The target was the 13 kDa ribonucleoprotein-associated protein of Eremothecium gossypii.

Target sequence: MSSTPNPKAFPLADAALTQQILDVVQQASNMRQLKKGANEATKTLNRGISEFIIMAADCEPIEILLHLPLLCEDKNVPYVFVPSRVALGRACGVSRPVIAASITTNDASAIKSQIYAVKDKIETLLI

Starting antibody Fv (heavy chain H: and light chain L:, each numbered sequentially; unprefixed residues are the target's): VH: QVQLQESGPGLVAPSQSLSITCTVSGFPLAYRRLNWVRQPPGKGLEWLGMISRLDREFYNSALKSRLSISKDNSKSQVFLKMNSLHTDDTARYYCARQFSQRLDYWGQGTTLTVSS VL: DIVLTQSPASLSASVGETVTITCRASGNIYHRLAWYQQKQGKSPQLLVYYADVLADGVPSRFSGSGSGTQYSLKINSLQPDDFGSYYCQHSRGNPWTFGGGTKLEIK

A model of the two together, with the target as the first chain:
């Protein structure tokens, strides 16, 4: 049983979008278009190579992630929370929890259209 | 459905201040970014600034000392203020809704003339 | 700030022709480019975003392409309704900037 979602973890993906995001994360990991961790995510944002940022809503304390939404707004990069850092870690291909990840730009990527679909769906979460 | 409508003073004297209101409907303002863009007569589009969902404000670098953007989510209104008007500020002023990395809905614009 | 340079500034073409408008960025914008059409006296309308994705309702004779600092809008089989001005705009961080515009006149 999960607890009530942290209100600071905004926007939070619903179950269907979460599965879509985690699938793209797994494919991006396989294609080396993924950076794991809050520090690595920050670096991709500052370098301008991030397509979108994924964070885990069950990060404790969540405050260690909260510079990322602000930086994403500054860089015009979509961002989203998924419920579980364990599930995010699994999608990243590691056996440890992952609290943040970045999908990186590759103009020739075979998953480009799936990445764009997620970016647009993140915007529709707020309807 | 989604609508944006600008309203402003029309004619203003130099050195005075401009205040333009963008009223939106068909979406919750709190969940979207709003941009301001202007177009002088016969010229191109010039981005003025944006207010984000997190109330962060970003401005055209050349104009930022004279601009401010604010909003009232409960009234579905975004406000553009510009100080120290010059005749070069004569333009049509648009508000536009941002969706991800694009401007998907634009108002009709309101014309400001700066003349003595 | 990233500067976008559009070319040509103006162009005349006949119905049925294919035209290409270019947009060069002063730094890499990583496909964060949109194209807008503005007909005389009207508000701009979105045509293309993410450099090469058509907006809903835009005819397939429009296409965007490019990467890095070089981007293009192509209009196949030019129609009378296509005349007006075209603007590129980048969204790689703030501030955003527009290109200077391209006026397309149909003969």

All structures and binding effects reported here were predicted, not measured.

## Round 1: H:Gln101Phe

With H:Gln101Phe applied, predicted binding fell sharply below that of the incumbent, the starting design. This CDR-H3 glutamine had hydrogen-bonded to the Asn76 backbone and to Lys119. Phenylalanine can form neither bond, which may explain why the variant could not be placed reliably on the target.

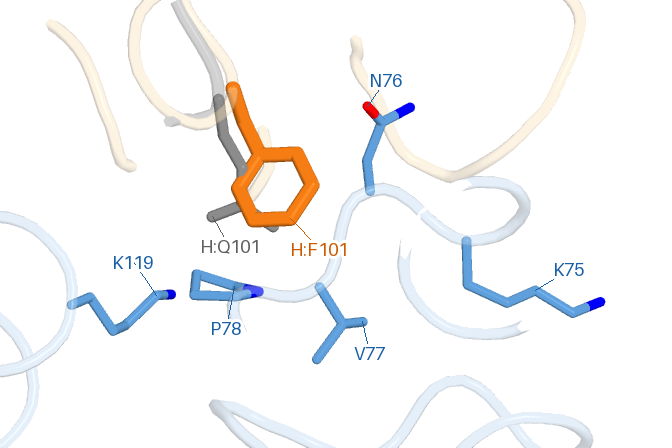
H:Gln101Phe laid onto the earlier pose near Asn76 and Lys119, with the old side chain gray, the new one orange and target residues blue. In every panel, a dashed line is a polar contact in that particular model; the discussion ignores those that don't recur across predictions.

## Round 2: H:Ser100Thr

Modelled binding by the H:Ser100Thr variant surpassed that of the incumbent, which it replaced. The CDR-H3 serine had rested against Glu123. Threonine kept that contact and added a hydrogen bond through its own backbone, while H:Arg32 reached Ile127. The branched side chain may have steadied the loop.

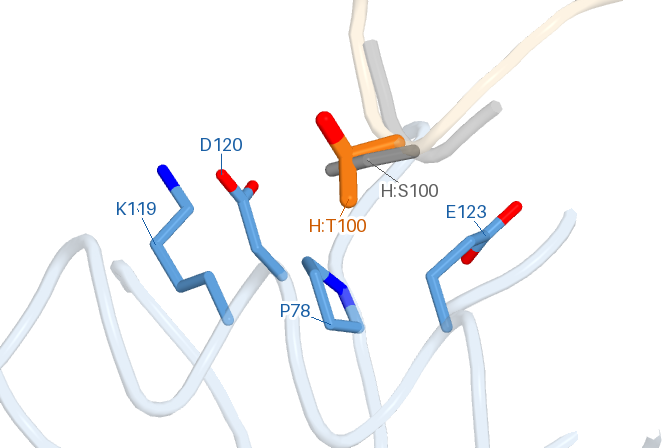
H:Ser100Thr with Lys119, Asp120 and Glu123.

## Round 3: H:Ser52Thr

Adopting H:Ser52Thr was predicted to hold the target about equally tightly, so the incumbent stayed. Both residues only grazed Glu73 from CDR-H2, and gains elsewhere, including a salt bridge from L:Arg32 to Glu51, came with losses.

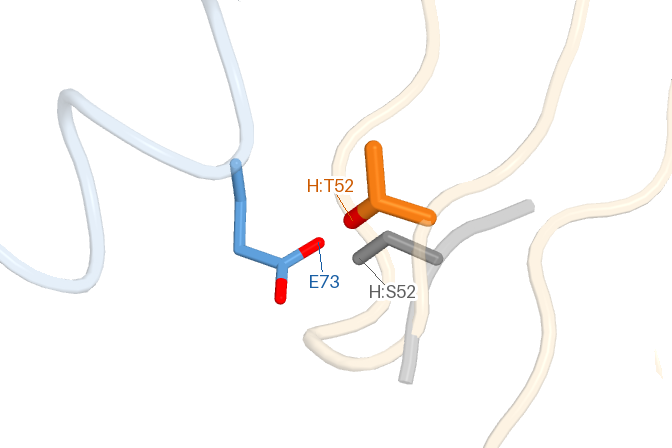
H:Ser52Thr with Glu73.

## Round 4: H:Phe99Tyr

H:Phe99Tyr weakened the computed interaction and was dropped. In CDR-H3, phenylalanine had lain against Asp120, Glu123 and Thr124 on a target helix. Tyrosine gained a hydrogen bond to the Asp120 backbone but lost Thr124, suggesting that accommodating the hydroxyl cost more in fit than the bond returned.

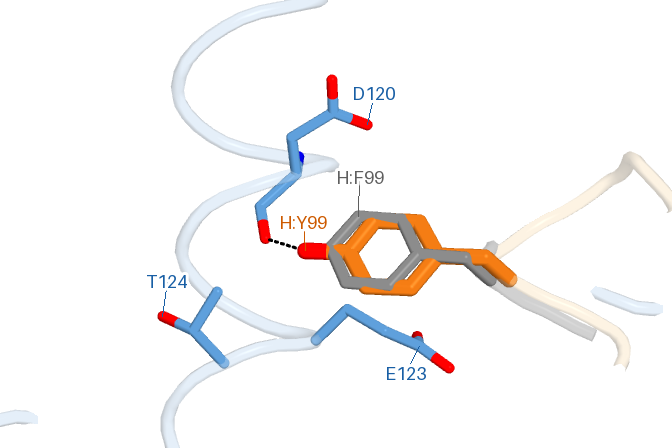
H:Phe99Tyr with Asp120, Glu123 and Thr124.

## Round 5: H:Arg53Thr

With H:Arg53Thr applied, expected binding was reduced, and the incumbent stood. The CDR-H2 arginine had formed salt bridges with Glu73 and Glu123, hydrogen-bonded to Tyr79 and leaned on Leu126. Threonine offered only a hydrogen bond to Glu73, apparently lacking the reach and charge to link the glutamates.

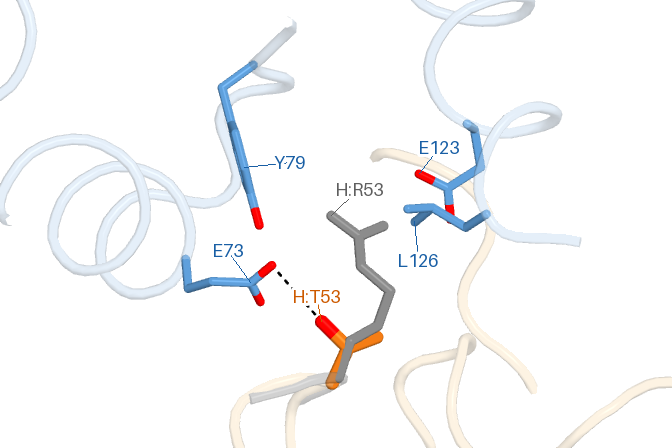
H:Arg53Thr with Glu73, Tyr79, Glu123 and Leu126.

## Round 6: H:Thr100 background, L:Arg32Leu

Predicted binding by the L:Arg32Leu variant trailed that of the incumbent, which was retained. Arginine in CDR-L1 had hydrogen-bonded to the Ser50 backbone and to Thr105, whereas leucine merely brushed Lys119. A shorter, nonpolar side chain probably left those polar groups without a partner.

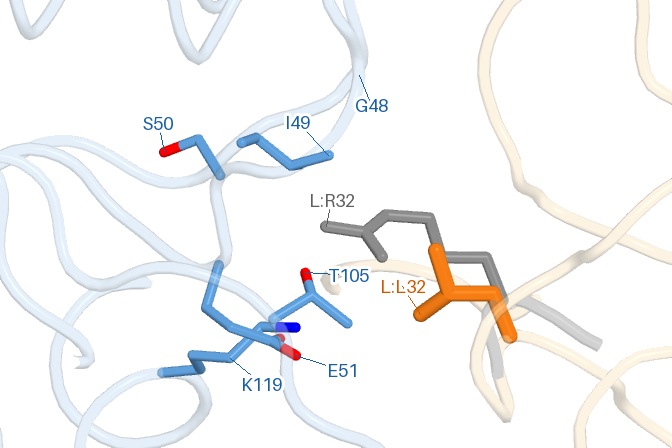
L:Arg32Leu with Ser50, Thr105 and Lys119.

## Round 7: L:His31Ile

Were L:His31Ile adopted, the models indicated, the target would be held far more weakly, so it was set aside. The CDR-L1 histidine had contacted Asp107 and hydrogen-bonded to Tyr116. Isoleucine touched both but made no hydrogen bond, and neighbouring L:Tyr30 lost Gly48. A branched hydrocarbon may have suited these polar surroundings poorly.

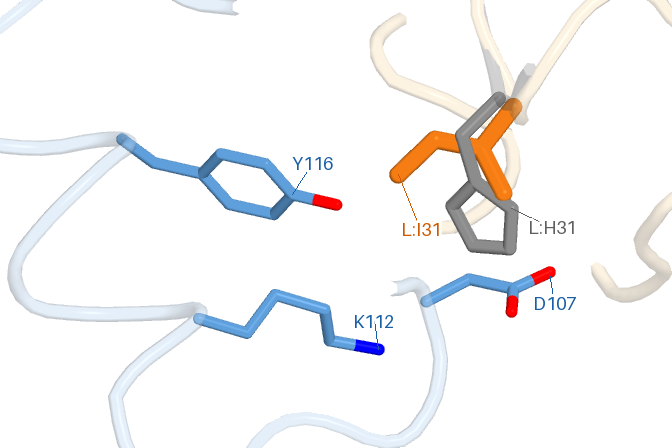
L:His31Ile with Asp107, Lys112 and Tyr116.

## Round 8: L:Tyr50Arg

L:Tyr50Arg greatly weakened the predicted interaction and was discarded. The CDR-L2 tyrosine had lain against Tyr116 and Lys119 while hydrogen-bonding to Asp120. Arginine could in principle pair with Asp120, but no dependable binding geometry emerged, possibly because the supporting ring was gone.

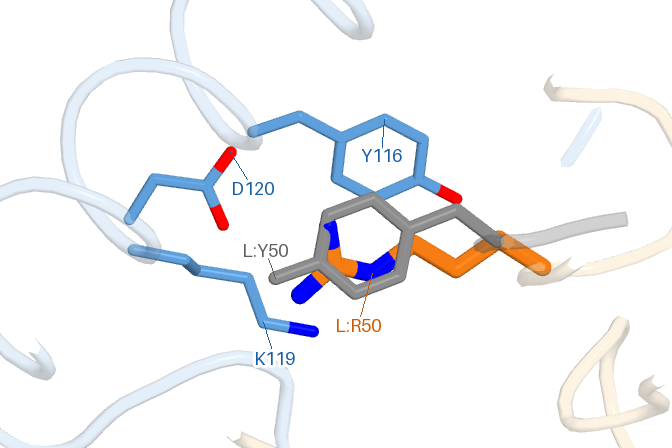
L:Tyr50Arg with Tyr116, Lys119 and Asp120.

## Round 9: H:Pro28Asn

With H:Pro28Asn applied, modelled binding was roughly maintained, and the incumbent was kept. The CDR-H1 proline had only skimmed Ile127, and asparagine made no lasting contact, so little seemed to be at stake.

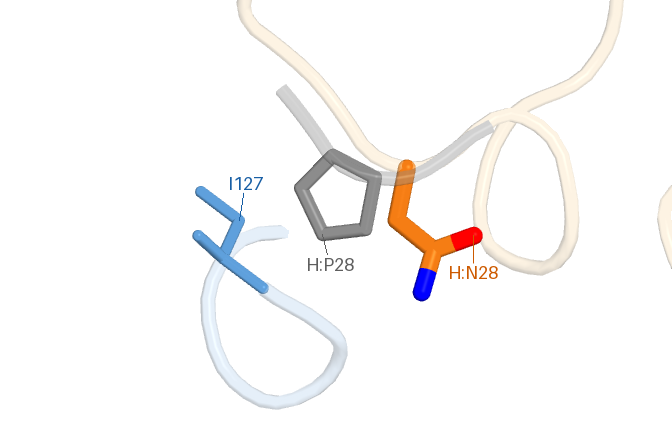
H:Pro28Asn with Ile127.

## Round 10: H:Arg102Asn

Computed binding by the H:Arg102Asn variant fell far behind that of the incumbent, which remained. The CDR-H3 arginine had formed a salt bridge with Asp120. Asparagine found no consistent partner and the antibody took a different pose, suggesting that the charge pair had helped to orient it.

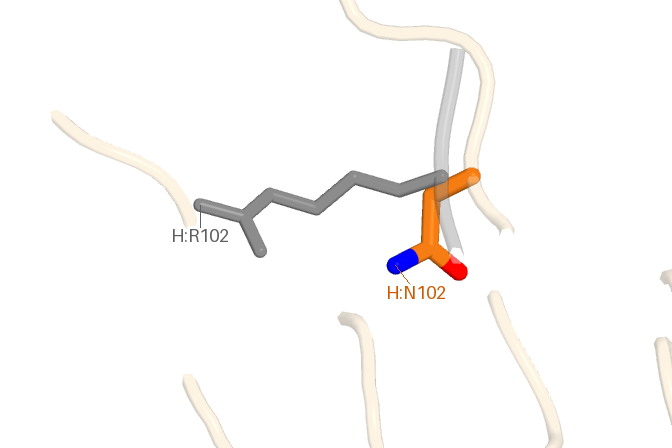
H:Arg102Asn with the old binder laid onto the new pose, where no target residue is close enough to be drawn.

## Round 11: L:Tyr50Met

Adopting L:Tyr50Met was expected to loosen the hold on the target greatly, and it was not kept. Methionine retained the contact with Tyr116 but lost both Lys119 and the hydrogen bond to Asp120. Together with the arginine result, this suggested that a flexible chain could not replace a flat ring bearing a hydroxyl.

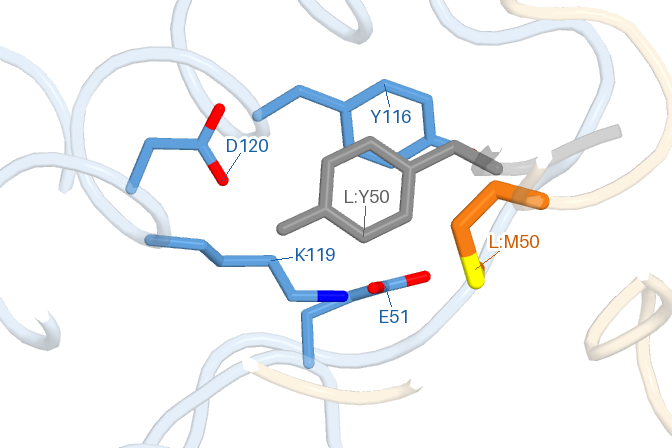
L:Tyr50Met with Tyr116, Lys119 and Asp120.

## Round 12: H:Phe58His

H:Phe58His strengthened the predicted interaction and joined H:Ser100Thr in a new incumbent. Phenylalanine in CDR-H2 had simply rested against Asp74. Histidine preserved that contact and added a hydrogen bond, plausibly because its polar ring better suited a carboxylate. Nearby, H:Ser52 and H:Arg53 settled against Glu73, and H:Leu54 against Pro69.

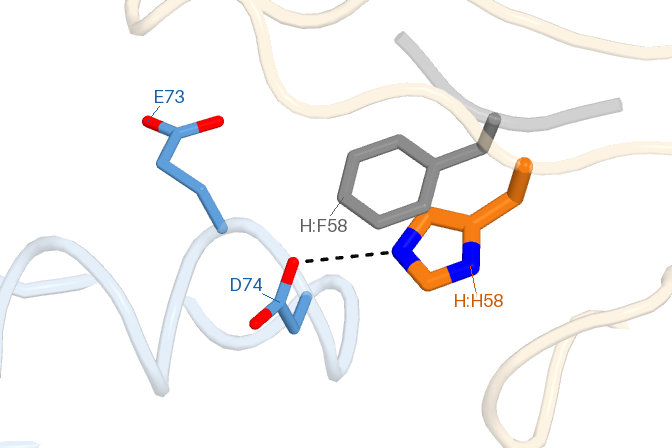
H:Phe58His with Glu73 and Asp74.

## Round 13: L:His31Asn

With L:His31Asn applied, computed binding was essentially unchanged, and histidine stayed. It had contacted Asp107 and Lys112 and hydrogen-bonded to Tyr116, all of which asparagine only grazed. The hydrogen bond therefore appeared dispensable, and isoleucine's earlier penalty more likely reflected its shape or nonpolar character.

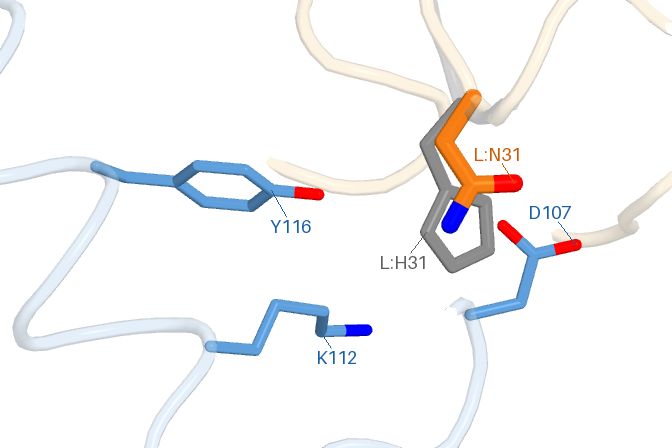
L:His31Asn with Asp107, Lys112 and Tyr116.

## Round 14: H:Arg32Gly

Predicted binding by the H:Arg32Gly variant exceeded that of the incumbent, and the mutation was kept. The CDR-H1 arginine had hydrogen-bonded to the Glu123 backbone and contacted Ile127. Glycine gave up the bond and hardly met Ile127, but H:Phe27, H:Arg97 and H:Phe99 all gained contact with that residue. Removing the long side chain probably let the target's hydrophobic C-terminus nestle among them.

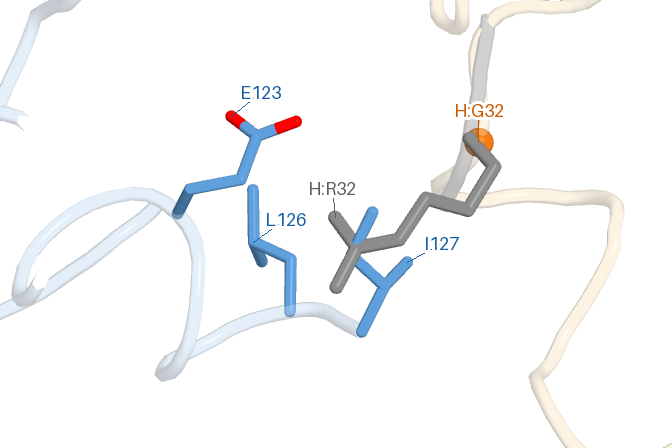
H:Arg32Gly with Glu123, Leu126 and Ile127.

## Final design and target preferences

The best design combined H:Ser100Thr, H:Phe58His and H:Arg32Gly. It was predicted to bind far better than the starting antibody, through a confidently modelled interface.

Final sequence: VH: QVQLQESGPGLVAPSQSLSITCTVSGFPLAYGRLNWVRQPPGKGLEWLGMISRLDREHYNSALKSRLSISKDNSKSQVFLKMNSLHTDDTARYYCARQFTQRLDYWGQGTTLTVSS VL: DIVLTQSPASLSASVGETVTITCRASGNIYHRLAWYQQKQGKSPQLLVYYADVLADGVPSRFSGSGSGTQYSLKINSLQPDDFGSYYCQHSRGNPWTFGGGTKLEIK

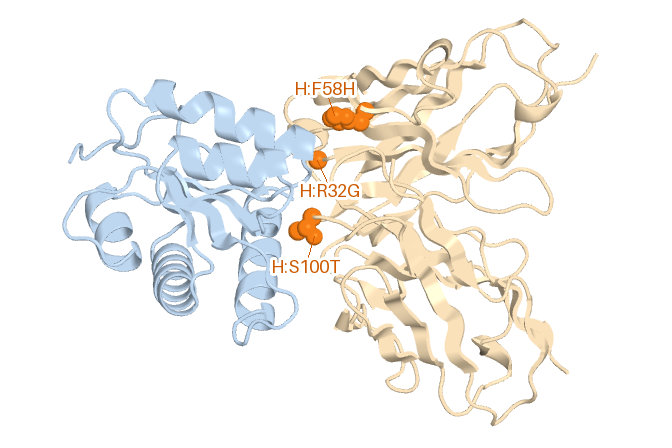
The whole final complex, with the target pale blue, the binder pale orange and side chains differing from the start as orange spheres.

The predictions favored long, positive side chains opposite the target's acidic helices: H:Arg53 between Glu73 and Glu123, and H:Arg102 at Asp120. Along the helix from Tyr116 to Thr124, they favored tyrosine at L:50, phenylalanine at H:99 and threonine at H:100. Polar groups were preferred at H:Gln101, facing Asn76 and Lys119; at H:His58, facing Asp74; and at L:Arg32, facing Ser50 and Glu51. Either histidine or asparagine served at L:31, while glycine at H:32 apparently left room for Ile127.

The models disfavored hydrophobic replacements at H:101, L:31 and L:32, short neutral residues in place of the salt-bridging arginines at H:53 and H:102, loss of the ring at L:50, and an added hydroxyl at H:99.